Tuning a nanobody against an ASCH domain-containing protein

The starting design is a nanobody of 115 residues with this sequence: QLQLVESGGGLVQAGGSMRLSCAASRNIQNLQMGWHRQAPGKQRELVAKIGPRGRLLADSVKGRFTISRDNTKNTVYLQMNSLKVEDTAVYYCAAFEFEEGDVYWGQGTQVTVSS

Its target is an ASCH domain-containing protein from Bacillota: MKLWDAPFNSIKNGSKTIEMRLNDEKRSTIKVNDVIVFTNISTGDKIKTKVDNLYKYKTFEELYNNHDKISIGYKIDETASFEDMYNYYSKEDIDKYGVVGIEVRVI

The predicted pose of the binder on its target:
Amino acid sequence: MKLWDAPFNSIKNGSKTIEMRLNDEKRSTIKVNDVIVFTNISTGDKIKTKVDNLYKYKTFEELYNNHDKISIGYKIDETASFEDMYNYYSKEDIDKYGVVGIEVRVI
Amino acid sequence: QLQLVESGGGLVQAGGSMRLSCAASRNIQNLQMGWHRQAPGKQRELVAKIGPRGRLLADSVKGRFTISRDNTKNTVYLQMNSLKVEDTAVYYCAAFEFEEGDVYWGQGTQVTVSS
């Protein structure tokens, strides 16, 4: 999976433990104990992670209400808003597929 | 299949200004777009990104650079003010399709800041 520098570094340092995606056909195949390799788009650096848990929701609002903002990738001084996910996904696609929080740890 | 063409680079004195443009071969309104730079002997780094709803600048350029987009021209701009010698690099435009994981790169444009 490819990430911008900031979320990549947050997974690498362990502060971000939950990657957020649509629960589309590709993501619905992910299982606990799978290995996910994240790639920093800018540098090409890679990190290896293991899937510890999967959390499925109908909306990102539900996901945000069930997980702390640090674990989903916000800094302590940032305000978390589920509406930030509209930079990545349309409301139509969210309603169609639902969402998944993929809990990962660096190995 | 997305082509990106950067323009606007060149030589500029320290303290000067320069505007880079990135023209895309198709509509960009739903894409994550970004500017990256690579100085000699260094890793490529994010300078700025812009999505449909928000934008972000790297800490090293906050207050000096701005990023904008014109969806009618399929073009992203990087306005660079108060340029420093350490801003000297090849600047690359990138587009990221987050759902598919595809990344598209331009050929790059040289920016040289002289003291």
């Amino acid at each position: 999976m490819k990430l911008w520098d900031a979320p990549f570094n947050s997974i690498k340092n362990g502060s971000k433990t939950i990657e957020m995606r649509l629960n589309d056909e590709k993501r619905s195949t992910i299982k606990v104990n799978d290995v996910i390799v994240f790639t920093n788009i800018s540098t090409g650096d890679k990190i290896k992670t293991k899937v510890d848990n999967l959390y499925k929701y109908k909306t990102f609002e539900e996901l945000y209400n069930n997980h702390d903002k640090i674990s989903i990738g916000y800094k302590i001084d940032e305000t978390a808003s589920f509406e930030d996910m509209y930079n990545y996904y349309s409301k139509e696609d969210i309603d169609k597929y639902g969402v998944v929080g993929i809990e990962v740890r660096v190995i | 299949q997305l082509q990106l063409v950067e323009s606007g680079g060149g030589l500029v004195q320290a303290g000067g200004s320069m505007r880079l443009s990135c023209a895309a071969s198709r509509n960009i309104q739903n894409l994550q777009m970004g500017w990256h730079r690579q100085a000699p002997g260094k890793q490529r780094e994010l300078v700025a990104k812009i999505g449909p709803r928000g934008r972000l600048l790297a800490d090293s350029v906050k207050g000096r650079f701005t990023i904008s987009r014109d969806n009618t021209k399929n073009t992203v701009y990087l306005q660079m003010n108060s340029l420093k010698v350490e801003d000297t690099a090849v600047y690359y435009c990138a587009a990221f399709e987050f759902e598919e994981g595809d990344v598209y790169w331009g050929q790059g444009t040289q920016v040289t800041v002289s003291s």

All structures and binding outcomes here are computed, and none comes from an assay. Residues are numbered sequentially along each chain, not by an antibody scheme.

The binder rests Q32 of CDR1, framework residue L46, K49 of CDR2 and F96 of CDR3 against target W4. CDR2 also meets target N87, while CDR3 stretches from target K2 and I41 to R21, Y88 and Y89. Framework residues H36, Q43, R44 and W105 line the target loop from I41 to T43.

What happens when CDR3 takes F96→H and F98→Y together? Computed binding drops sharply. Binder F96 lies against target K2, W4 and I41, and binder F98 against target R21, Y88 and Y89, but the new design cannot be placed reliably. Both rings become more polar, though this design alone cannot show which change matters. The start remains the working design.

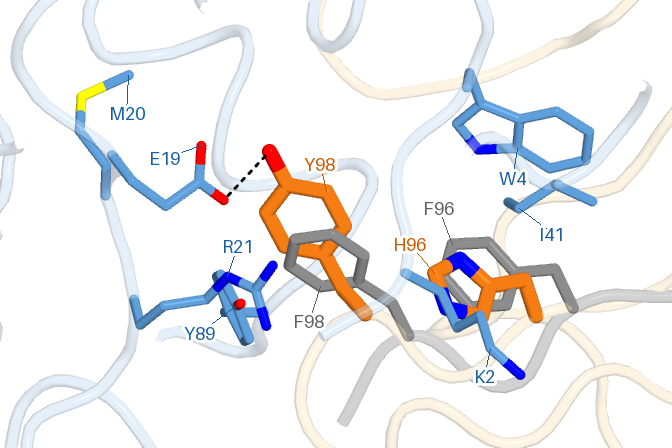
Binder F96→H and F98→Y near target K2, W4, R21 and Y89, with old side chains gray, new ones orange and target residues blue. Throughout, dashed lines are the polar contacts of just the one model drawn; a bond that most other predictions lack is treated as absent in the text.

How does Q32→L in CDR1 fare? It is predicted to weaken binding greatly. The glutamine touches target W4 and Y88 and hydrogen-bonds to the backbone of target N87. A leucine side chain cannot make that bond, which may be why no dependable binding arrangement emerges.

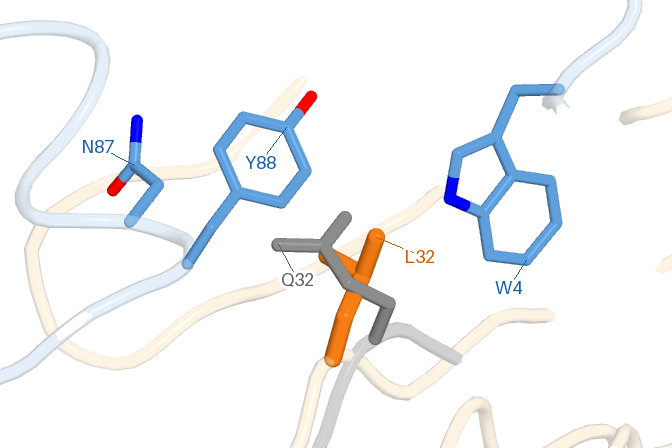
Binder Q32→L beside target W4, N87 and Y88.

What does reversing a CDR3 charge with E99→K do? The result is a large predicted loss. The glutamate sits near the like charges of target D24 and D93, so lysine might seem a better match, yet this design has no trustworthy placement. The starting contacts do not explain the result, and the substitution is set aside.

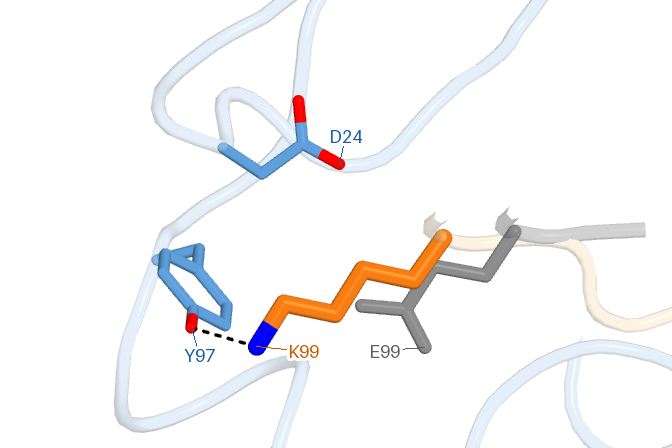
Binder E99→K with target D24 and Y97.

Does V103→L, also in CDR3, make a difference? It scores far below the working design. Valine nestles against target K2 and I41, whereas with leucine the binder's position becomes uncertain. Leucine is similarly hydrophobic and only one carbon larger, and the contacts offer no clear cause.

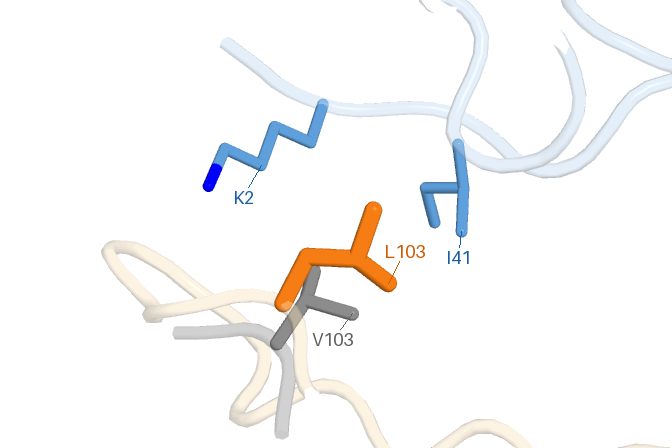
Binder V103→L next to target K2 and I41.

What comes of Q32→M in CDR1? Computed binding goes down. Methionine has roughly glutamine's reach and flexibility but lacks its amide. The complex is too uncertain to show new contacts, so loss of the hydrogen bond to target N87 is only a plausible explanation.

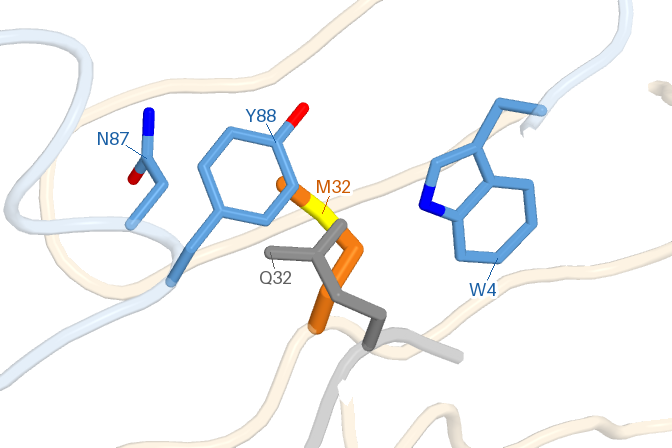
Binder Q32→M among target W4, N87 and Y88.

How do F98→D and V103→A act together in CDR3? They are predicted to diminish binding severely, and no reliable complex results. Aspartate removes the ring that meets target R21, Y88 and Y89, while alanine trims the side chain that meets target K2 and I41. Lost nonpolar contact is a likely cause, but the two effects cannot be separated.

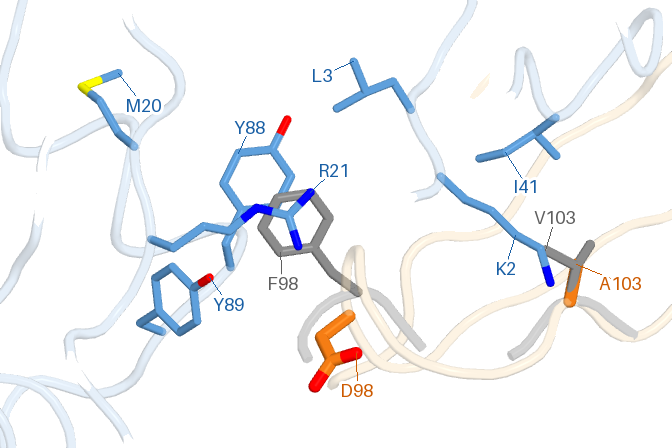
Binder F98→D and V103→A, laid onto the earlier design's pose, with target K2, R21, I41, Y88 and Y89.

What if CDR1 receives an aromatic ring through Q32→Y? A large predicted loss follows, with the binding geometry left unresolved. Tyrosine could in principle stack with target W4 or Y88, but its hydroxyl lies farther out than glutamine's amide and probably cannot reproduce the bond to the target's N87 backbone.

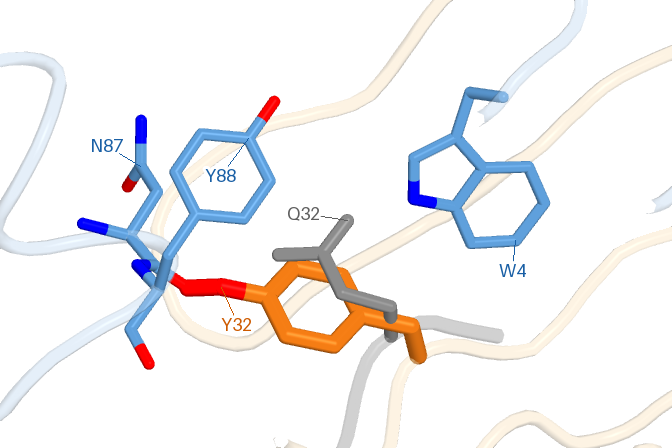
Binder Q32→Y with target W4, N87 and Y88.

What does F98→Y in CDR3 do by itself? Computed binding falls steeply. Phenylalanine fits against target R21, Y88 and Y89, while the tyrosine design finds no convincing position. A single hydroxyl is thus enough for a large predicted loss without F96→H, perhaps because the site has no room or partner for it.

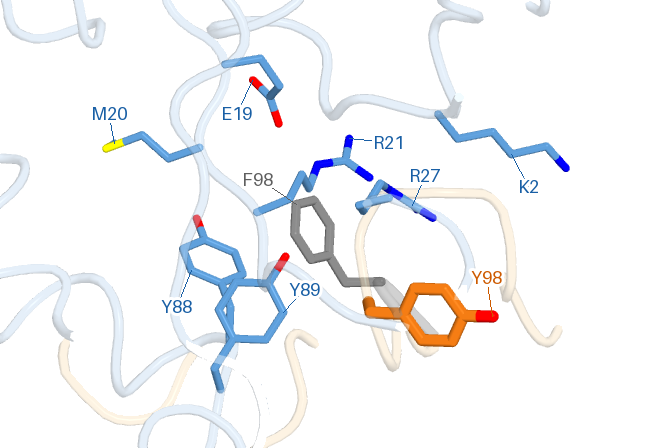
Binder F98→Y near target E19, M20, R21, Y88 and Y89.

How does CDR2 respond to G51→L with G54→S? The pair is predicted to strengthen binding. Binder G51 only grazes target N87, whereas leucine packs against it. At binder position 54, the backbone hydrogen bond to N87 gives way to a faint contact. The added packing may outweigh that loss, though neither substitution is isolated. Both enter the working design.

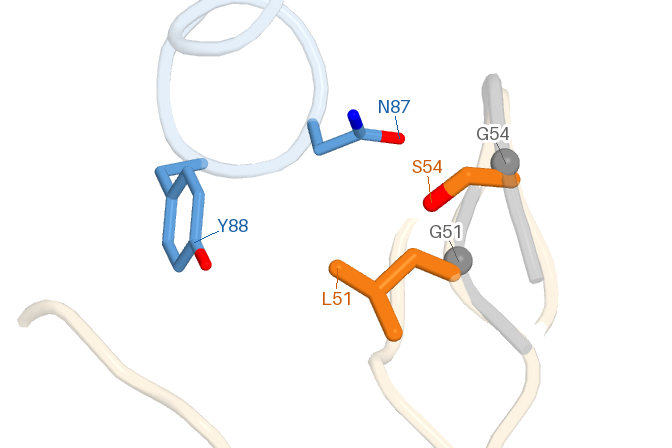
Binder G51→L and G54→S beside target N87 and Y88.

With those in place, what is the effect of R53→V in CDR2? It scores below the working design. Arginine reaches target Y86 and N87; valine keeps the packing and backbone hydrogen bond with N87 but loses Y86. Elsewhere, binder S54 gains a hydrogen bond to target N87, and binder Q43 loses one to target D45. Arginine's length appears useful, and it stays.

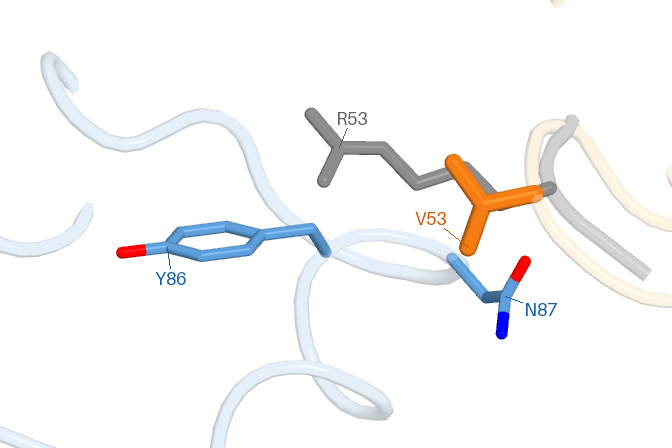
Binder R53→V with target Y86 and N87.

Where does Q32→T in CDR1 lead? It is predicted to weaken binding greatly, leaving no credible placement. In the working design, glutamine now hydrogen-bonds to target W4 as well as to the N87 backbone. Threonine is polar but short and branched, so its result suggests that reach matters along with polarity.

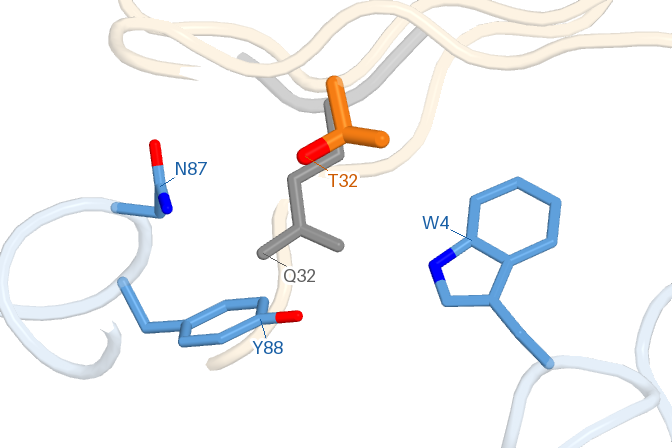
Binder Q32→T near target W4, N87 and Y88.

What about V103→T in CDR3? Computed binding goes down a long way. Threonine has nearly valine's shape, with a hydroxyl replacing a methyl group. It gains a hydrogen bond to target K2 but gives up the packing against target K2 and I41, suggesting that nonpolar contact is worth more here.

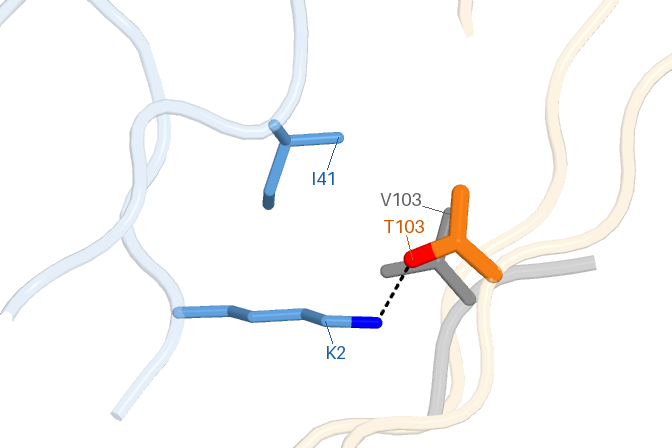
Binder V103→T beside target K2 and I41.

How does K49→R in CDR2 compare? It brings a predicted loss. Both side chains are positive, and both lie against target W4, so the contacts do not account for the difference. The working design keeps lysine.

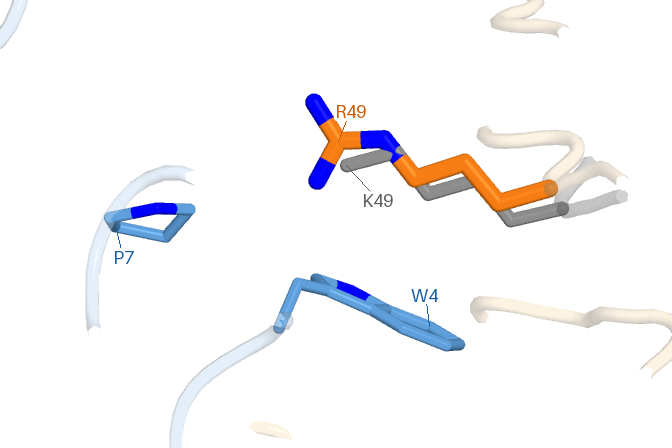
Binder K49→R with target W4 and P7.

What follows from G101→D in CDR3? It is predicted to boost binding. Glycine offers only a backbone hydrogen bond to target K2. Aspartate keeps it, adds a hydrogen bond to the K2 backbone and packs against target M1 and K2, while binder R44 gains packing with target S42. An acidic side chain plausibly suits this positively charged end of the target. D101 joins the working design.

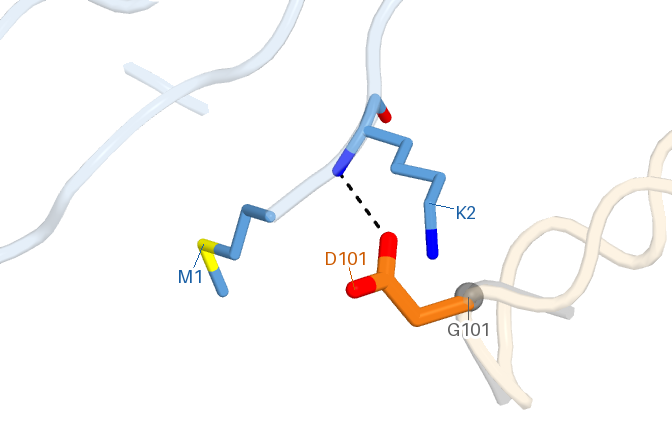
Binder G101→D next to target M1 and K2.

What does a larger ring do in CDR3, with F96→W? The design scores below the working design. Tryptophan touches target K2, W4 and I41 just as phenylalanine does, so no lost partner explains the result. The bulkier ring may fit the same space less comfortably, and phenylalanine is retained.

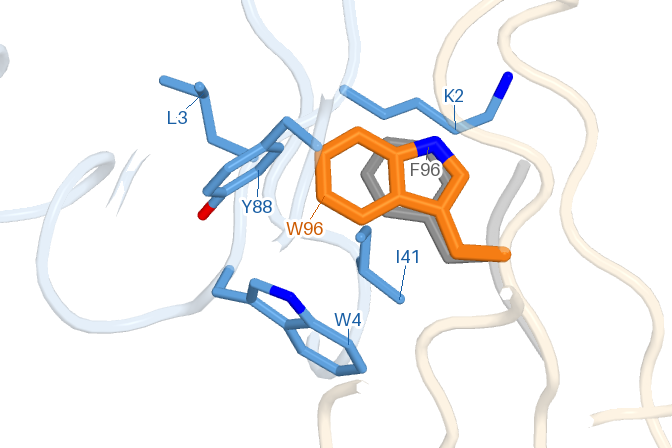
Binder F96→W among target K2, L3, W4 and I41.

How does V103→L fare in the present working design? Computed binding is essentially unchanged. Leucine preserves valine's contacts with target K2 and I41, although binder R44 loses its packing with target S42. Valine stays. The same substitution gives a large predicted loss in the starting design, so its effect evidently depends on the rest of the binder.

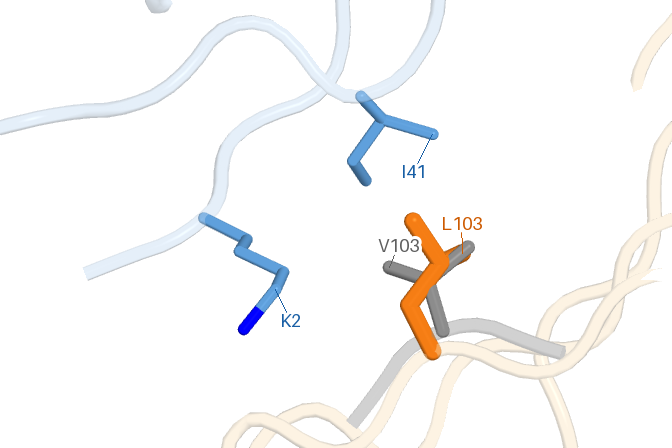
Binder V103→L with target K2 and I41.

And how does E99→K fare in this working design? It gives a large predicted gain and is kept. Glutamate lies near the like charge of target D24, touches target Y89 and bonds through its backbone to target R27. Lysine retains the Y89 and R27 contacts, removes the repulsion, packs against target L22 and forms a salt bridge with target D93, though binder W105 loses contact with target I41. Better charge matching probably explains the gain. Since the same substitution scores far lower in the starting design, the intervening changes may steady an arrangement that lysine can use.

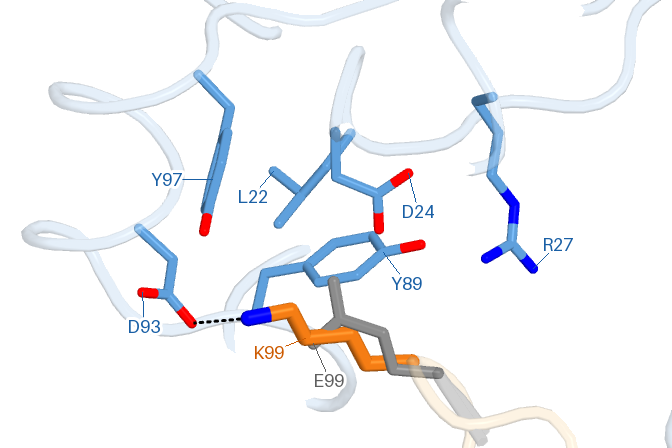
Binder E99→K with target L22, D24, R27, Y89 and D93.

The best design overall carries G51→L, G54→S, E99→K and G101→D. Its predicted binding is far stronger than the start's, and its interface is modelled with confidence. Its sequence is: QLQLVESGGGLVQAGGSMRLSCAASRNIQNLQMGWHRQAPGKQRELVAKILPRSRLLADSVKGRFTISRDNTKNTVYLQMNSLKVEDTAVYYCAAFEFKEDDVYWGQGTQVTVSS

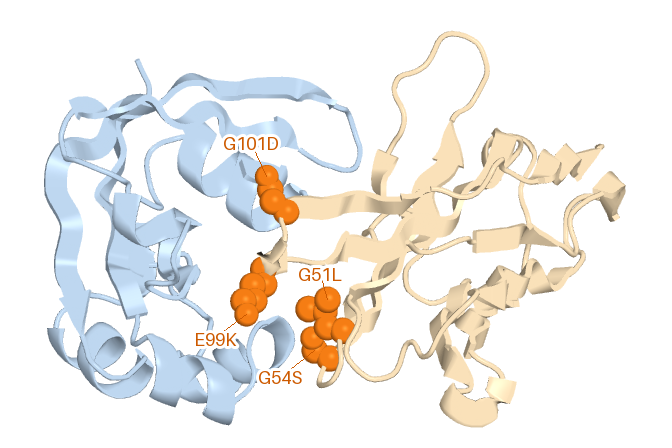
The whole final complex, with the target pale blue, the binder pale orange and side chains that differ from the start as orange spheres.

Against this target, the predictions favor a closely fitted core. Binder Q32 supplies a long amide side chain for target W4 and the N87 backbone. Binder F96 and F98 supply nonpolar rings, the first against target K2, L3, W4 and I41 and the second against target R21, Y88 and Y89. Binder position 103 needs an aliphatic side chain for target K2 and I41, with valine the dependable choice. Binder K49 and R53 reach target W4 and Y86 respectively, and the framework's hydrogen bonds to target S42 and D45 come from positions left unvaried.

Around that core, the predictions favor complementary charges: binder K99 pairs with target D93, and in the final complex binder D101 forms a salt bridge with target K2. They also favor binder L51 and S54 as a pair, with the leucine ending up against target W4 and N87. They argue against replacing Q32, making position 98 polar, enlarging the ring at 96, putting a hydroxyl at 103, and using arginine at 49 or valine at 53. A rejected substitution can still deserve another look once the surrounding design changes.